# Edits to an antibody Fv against a peptidase domain-containing protein

The target was the Peptidase S24/S26A/S26B/S26C domain-containing protein from unclassified Elusimicrobiota.

Target sequence, possibly a single domain: MFVASEDYNDVGLKLDDRLIKRPAATFFLRAAGSEPDADIKDGDLLIVDRAEPPAPGKVIVAVVHGEMLTRRLPPGWREDDGLEVWGVVTFVIRAP

Starting Fv, with heavy and light chains each numbered sequentially: VH: EVQLQESGTELVKPGASVKISCKASGYTFTDYAMHWVKQRPEQGLEWIGYIMTFNGETKYNEKFKVKATLTADQSSSTAYMQLNSLTSEDSAVYFCKRGLLSKNGKEYWGQGTTLTVSS VL: DIELTQSPSSLSASLGGKVTITCKASQDVIKFFGWYQHKPGKGPRLLIHYADNLQPGIPSRFRGSGSGRDYSFSISNLEGGDIATYYCLQYLNGGTFGGGTKLEIK

Structure prediction before any mutation:
Amino acid sequence: MFVASEDYNDVGLKLDDRLIKRPAATFFLRAAGSEPDADIKDGDLLIVDRAEPPAPGKVIVAVVHGEMLTRRLPPGWREDDGLEVWGVVTFVIRAP
Amino acid sequence: EVQLQESGTELVKPGASVKISCKASGYTFTDYAMHWVKQRPEQGLEWIGYIMTFNGETKYNEKFKVKATLTADQSSSTAYMQLNSLTSEDSAVYFCKRGLLSKNGKEYWGQGTTLTVSS
Amino acid sequence: DIELTQSPSSLSASLGGKVTITCKASQDVIKFFGWYQHKPGKGPRLLIHYADNLQPGIPSRFRGSGSGRDYSFSISNLEGGDIATYYCLQYLNGGTFGGGTKLEIK
Repeated sequence: MFVASEDYNDVGLKLDDRLIKRPAATFFLRAAGSEPDADIKDGDLLIVDRAEPPAPGKVIVAVVHGEMLTRRLPPGWREDDGLEVWGVVTFVIRAP
Repeated sequence: EVQLQESGTELVKPGASVKISCKASGYTFTDYAMHWVKQRPEQGLEWIGYIMTFNGETKYNEKFKVKATLTADQSSSTAYMQLNSLTSEDSAVYFCKRGLLSKNGKEYWGQGTTLTVSS
Repeated sequence: DIELTQSPSSLSASLGGKVTITCKASQDVIKFFGWYQHKPGKGPRLLIHYADNLQPGIPSRFRGSGSGRDYSFSISNLEGGDIATYYCLQYLNGGTFGGGTKLEIK
């Protein structure tokens, strides 16, 4: 039991406040299958922000022939590779 | 078992419109996009477009952007394609196709809807 | 739209022979590329996806290769059952079929 201070007066953590920056652009998707390069496992709950700009190192949801797939953007990635980015995975929620 | 059941064969006059349906069963409709493909013997296969069934977003081949309108009804697990201002060039077989390749390699196509446009 | 230029439009070959079909995309499709077989009276059948991955149940005498804008497809040890029209497909952005290649076997 680790209570660090008698002065602690925080109320509980509200996960929506920590996880959802833009509610109108935020979606919850369940991963079907694993993507090891993106550290995504089958059954993971993905928090996806469609307004978050993609960049190298980020995990995205791409649309390929109408299917959503996850991909980690490599170093040197440029937006002009033709891959349609649907949104950026900002968090992964996984039961241990 | 995954099935895509299209509406039946249509005989229509030039200038009319038609709405072809594709009823999906055997899977969660909103998990996969629905694609539409046009087949004519001498012109081969042409991709028309797809609709993402969970949110209604569409993408069209530019050739068909004015000709076709794709919609989906989640409550009935049915995708629709409306073709407008029909001409003899629209006479073809039209397939719906579930967009995702399954891990077992099976593709799921509707049986095809034959459209004949004649005066 | 991504355009595909498939060649040749027709082929004639002997049983046991080999044919090669090529397809060039108007832009890099980063291997989101496939090959379909279409026989009269039957629906199209996907043979190869992601440039070089055989679909389950497809014999290894069918092969795909390529990257970027340039893709090719070959059939070795041709059999009478290979008589069909073959189409390339890009599926990076929507979908585009090539114009098709009619294969005849003497």

All structures and changes in binding described here were predicted computationally, and none was measured.

## Light L92I

On this prediction, light L92I made binding far weaker than in the starting design. The leucine in CDR-L3 had rested against target G82 and L83. Isoleucine branches closer to the backbone and may have fitted this loop poorly in the starting context, although the variant could not be placed reliably. The starting sequence remained the working design.

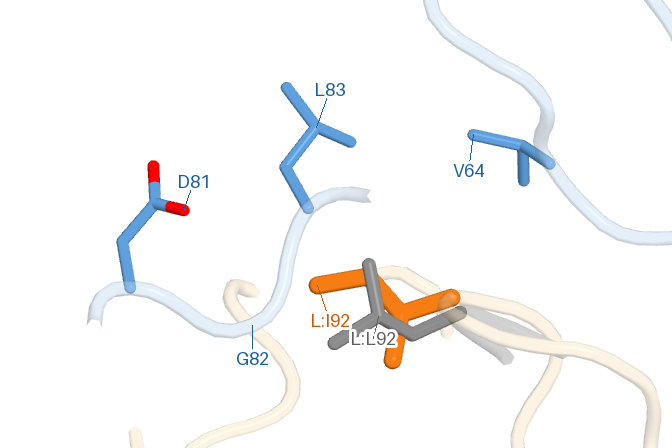
Light L92I is overlaid on the earlier pose near target G82 and L83, with the old side chain gray, the new one orange and target residues blue. Each close-up shows one of several predicted models, with close polar atoms joined by dashes; the description keeps to bonds found in a majority of the models.

## Light Y91N

The light Y91N form was predicted to perform far worse than the working design and was discarded. This CDR-L3 tyrosine had covered target V64 and H65 and shared a backbone hydrogen bond with H65. No dependable structure emerged, but the small, polar asparagine probably could not replace the ring's packing surface.

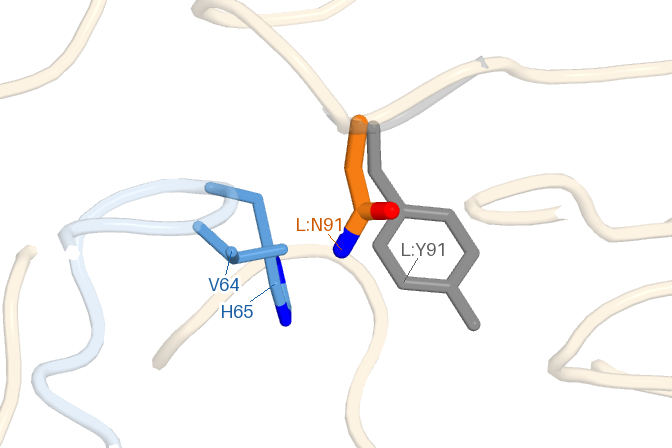
Light Y91N is superimposed on the earlier pose beside target V64 and H65.

## Light F32V

With light F32V, the computed verdict for binding was severe impairment. The CDR-L1 phenylalanine had lain against target V64 and L69, both hydrophobic strand residues. Valine was presumably too short to span them, though the variant's position was uncertain. Phenylalanine was retained.

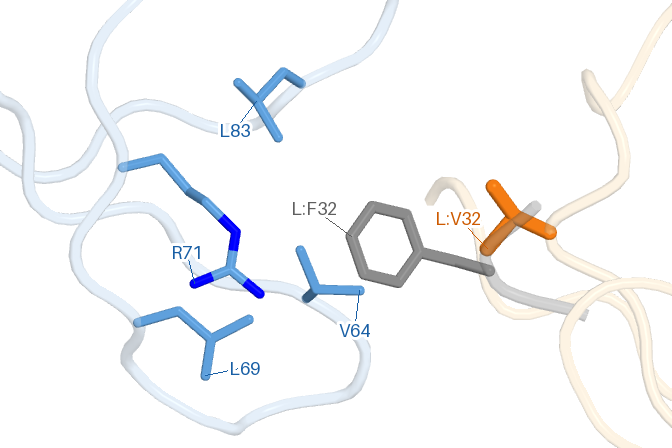
Light F32V is shown with target V64, L69, R71 and L83.

## Light D28R

The predicted effect of light D28R on binding was negative, and the edit was dropped. The CDR-L1 aspartate had made no consistent contact with the target, and the charge-reversed variant gave no trustworthy pose. The contacts therefore did not explain the loss.

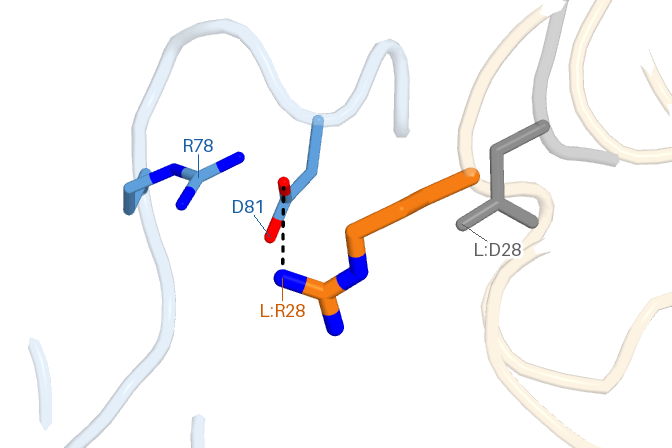
Light D28R appears with target R78 and D81.

## Heavy K59Y/light D28M

As modelled, heavy K59Y/light D28M made binding much weaker, and neither edit was kept. Heavy K59 in CDR-H2 had formed a salt bridge with target E84, which neutral tyrosine could not reproduce, whereas light D28 had lacked a stable partner. Losing the charge was a plausible cause, but the complex was poorly defined and neither edit was tested alone.

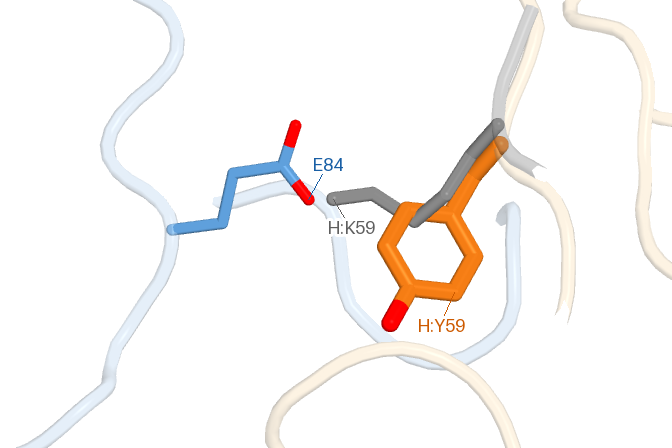
Heavy K59Y is shown beside target E84.

## Light G94A

The light G94A form was predicted to perform about on a par with the working design. Both residues at this CDR-L3 position only grazed target H65. Elsewhere, heavy Y50 gained a hydrogen bond to the backbone of target G66, while light Y91 lost its backbone bond to target H65. These changes may have offset each other, and glycine stayed.

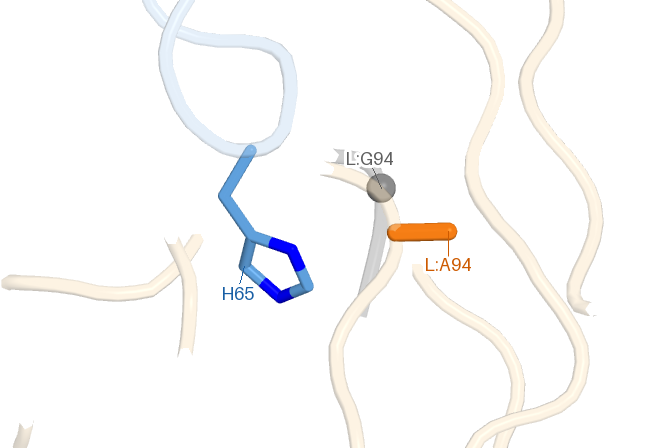
Light G94A is drawn next to target H65.

## Heavy Y50Q

Introducing heavy Y50Q led to a large predicted impairment of binding, so tyrosine was retained. Its ring in CDR-H2 had lain over the target loop at H65 and G66. The variant had no reliable pose, but a flexible glutamine would be a poor substitute for a flat surface against the backbone that glycine leaves exposed.

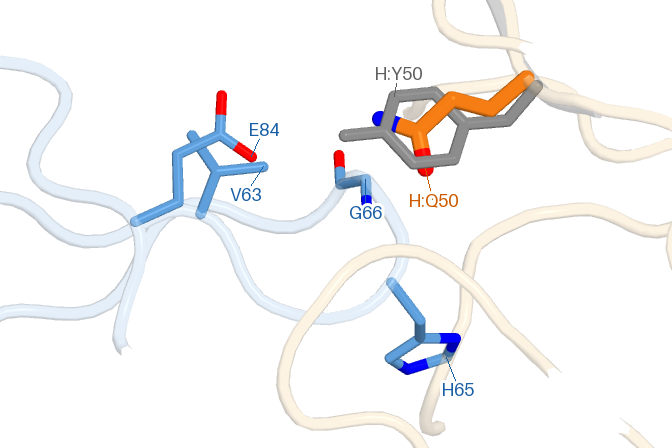
Heavy Y50Q is laid onto the earlier pose with target V63, H65, G66 and E84.

## Heavy H35N/E57W

The computed effect of heavy H35N/E57W on binding was strongly negative. Heavy H35 in CDR-H1 had contacted target H65 and hydrogen-bonded to its backbone, while heavy E57 in CDR-H2 had formed a salt bridge with target R50. Asparagine may have lacked the reach, and tryptophan replaced a charge with bulk. Their contributions could not be separated, the binding mode was unresolved, and both were discarded.

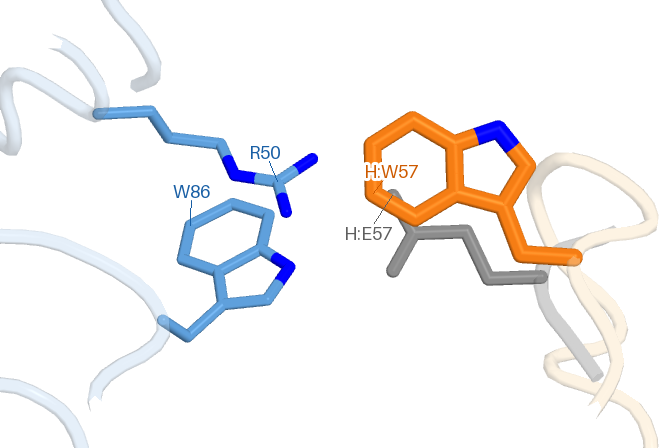
Heavy E57W is overlaid on the earlier pose near target R50 and W86.

## Heavy N55L/light G94I

On this prediction, heavy N55L/light G94I made binding stronger. In CDR-H2, the asparagine had only brushed target R50 and W86, whereas leucine settled against target F27, a suitable partner for a nonpolar side chain.

Light I94 still made only marginal contact with target H65, but the bonds around it changed. The backbones of light N93 and G95 gained hydrogen bonds to target H65, light Y91 lost its own, and heavy Y50 bonded to the backbone of target G66. The last two changes had also accompanied the neutral light G94A, so the new packing or the light N93 and G95 bonds were likelier explanations. Neither edit could be credited alone, and both entered the working design.

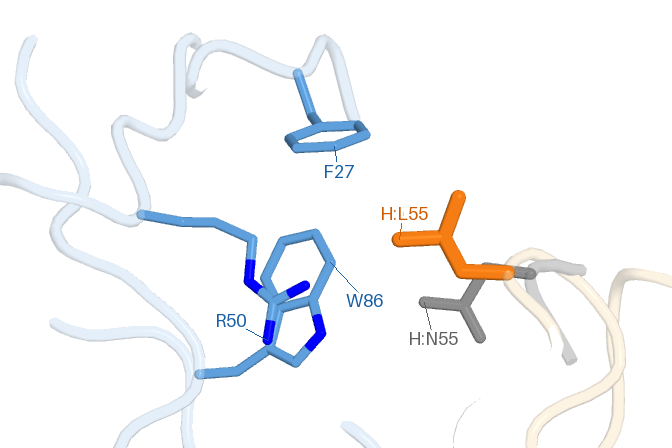
Heavy N55L is shown among target F27, R50 and W86.

## Light F32V in the heavy N55L/light G94I background

This light F32V form was predicted to perform worse than the updated working design and was set aside. Phenylalanine had reached target V64, L69 and L83, while valine kept only a glancing contact with V64. This supported the inference that the patch needed size as well as hydrophobicity.

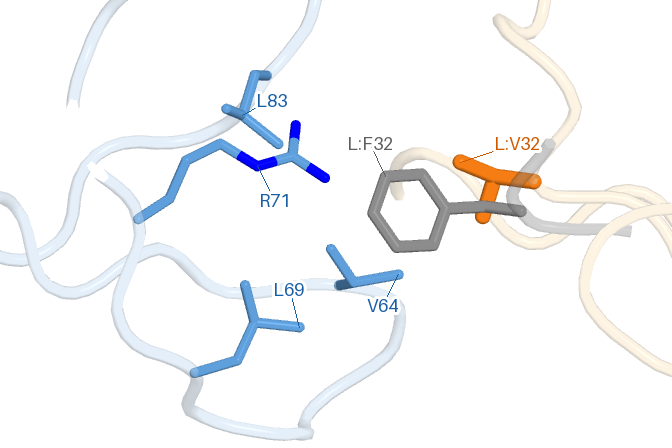
Light F32V is drawn against target V64, L69, R71 and L83.

## Heavy Y50N/L55V

With heavy Y50N/L55V, the modelled verdict for binding was severe impairment, and neither edit was carried forward. Heavy Y50 had covered target H65 and G66 and bonded to the G66 backbone, while heavy L55 had met target F27. Both replacements were shorter, and the variant could not be positioned with confidence. The result resembled that of heavy Y50Q, although valine may have added to the loss.

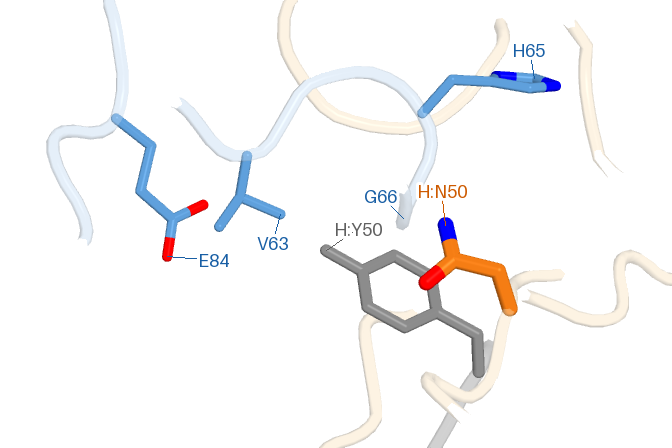
Heavy Y50N appears with target V63, H65, G66 and E84.

## Heavy H35I/light Y91F

The predicted effect of heavy H35I/light Y91F on binding was strongly negative, and the pair was rejected. Both original residues had contacted target H65, with light Y91 also against target V64. Isoleucine could not supply the histidine's hydrogen bond to the target backbone, while phenylalanine removed only a hydroxyl. The heavy edit was chemically more drastic, but without separate variants or a credible pose the cause remained open.

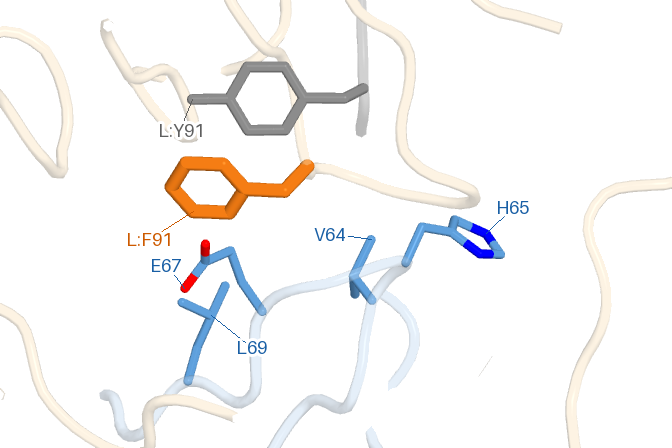
Light Y91F is shown with target V64, H65, E67 and L69.

## Heavy A33S/F54Y

As computed, heavy A33S/F54Y made binding weaker. Serine in CDR-H1 preserved alanine's contact with target G66 and added hydrogen bonds to that residue's backbone and to target E67. In CDR-H2, however, phenylalanine had rested on target F27, and tyrosine found no lasting contact.

Heavy L55 also shifted from target F27 to W86, heavy E57 lost a hydrogen bond to target W86, and heavy L100 lost its backbone bond to target E67, although heavy L101 gained contact there. The losses apparently outweighed the new polar bonds, and neither edit was kept.

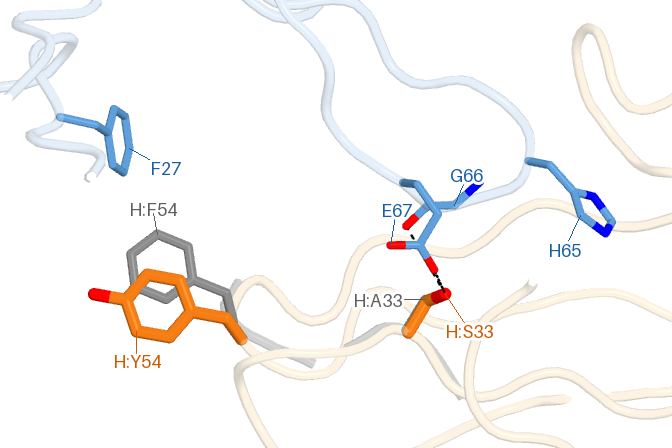
Heavy A33S/F54Y is drawn with target F27, H65, G66 and E67.

## Light I30Q/L92I

The light I30Q/L92I form was predicted to perform better than the working design and replaced it. In CDR-L1, light I30 had scarcely reached target D81, whereas glutamine hydrogen-bonded to both its backbone and side chain, as suits an amide facing an acidic loop residue. Light I92 exchanged leucine's packing on target G82 and L83 for faint contacts there and with target V63, V64 and H65.

Since light L92I alone had fared badly, glutamine plausibly supplied the gain. However, the background had also changed since that variant, so neither contribution was isolated.

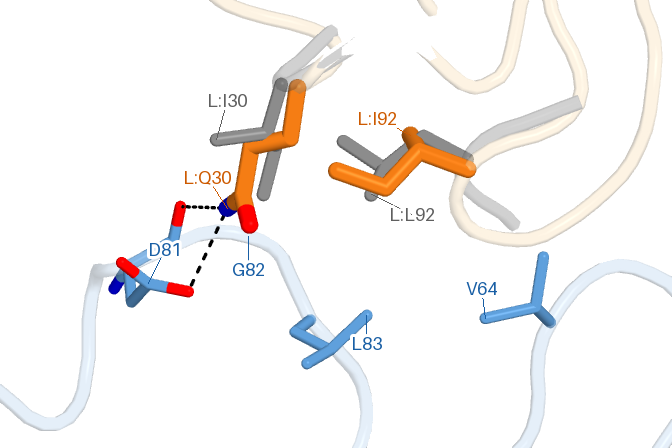
Light I30Q/L92I is shown near target V64, D81, G82 and L83.

## Heavy L100F

With heavy L100F, the predicted verdict for binding was improvement, and the edit was kept. The CDR-H3 leucine had contacted target H65 and made a backbone hydrogen bond to target E67. Phenylalanine preserved both interactions and extended its packing to E67. Heavy Y50 also gained contact with target V63, heavy M52 met target G66, and the backbone of heavy L101 bonded to target E67. The broader ring may have seated the heavy chain more closely around this loop.

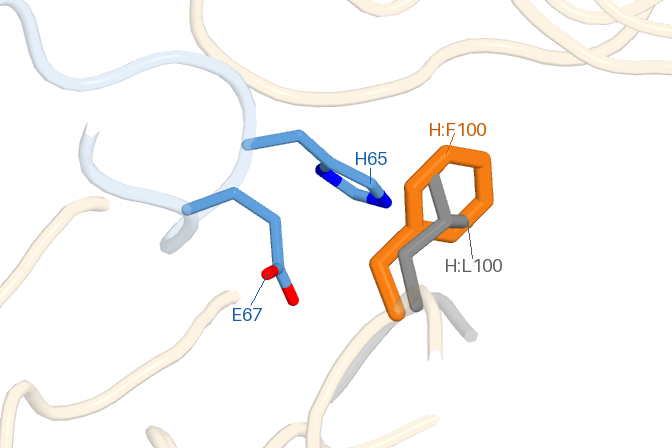
Heavy L100F appears beside target H65 and E67.

## Heavy N55L/L100F with light I30Q/L92I/G94I

The best design combined these five edits. It was predicted to bind far better than the starting design, with moderate confidence in its modelled interface.

Final sequence: VH: EVQLQESGTELVKPGASVKISCKASGYTFTDYAMHWVKQRPEQGLEWIGYIMTFLGETKYNEKFKVKATLTADQSSSTAYMQLNSLTSEDSAVYFCKRGFLSKNGKEYWGQGTTLTVSS VL: DIELTQSPSSLSASLGGKVTITCKASQDVQKFFGWYQHKPGKGPRLLIHYADNLQPGIPSRFRGSGSGRDYSFSISNLEGGDIATYYCLQYINIGTFGGGTKLEIK

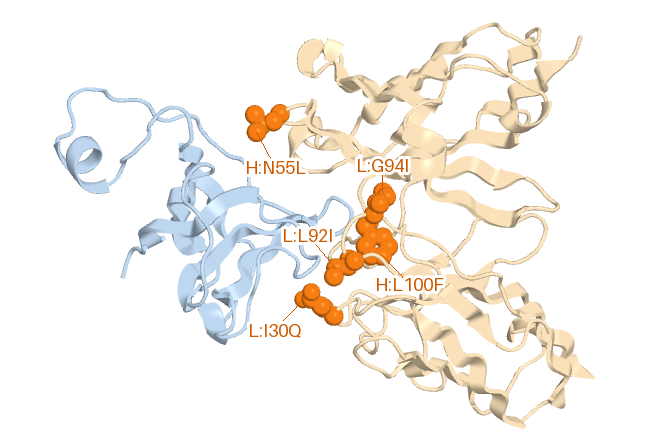
The whole final complex is shown with the target pale blue, the binder pale orange and side chains that differ from the start as orange spheres.

The predictions favored a binder that enclosed the target's H65 and G66 loop and its flanking strands with aromatic side chains, at heavy Y50 and F100 and light F32 and Y91. Hydrogen bonds from heavy H35 and the CDR-H3 and CDR-L3 backbones reinforced this core. On one flank, hydrophobic heavy M52, F54 and L55 covered target V63, M68, W86 and F27, and acidic heavy E57 paired with target R50. On the other, polar light Q30 engaged target D81. Isoleucines at light 92 and 94 were favored only in combination with other edits.

The predictions disfavored smaller, nonaromatic residues at heavy 50 and light 32 and 91, arginine at light 28, and light L92I alone in the starting design. With less certainty, because the edits came in pairs, they also argued for keeping heavy A33, H35, F54, E57 and K59, although the lysine's salt bridge was absent from the final model.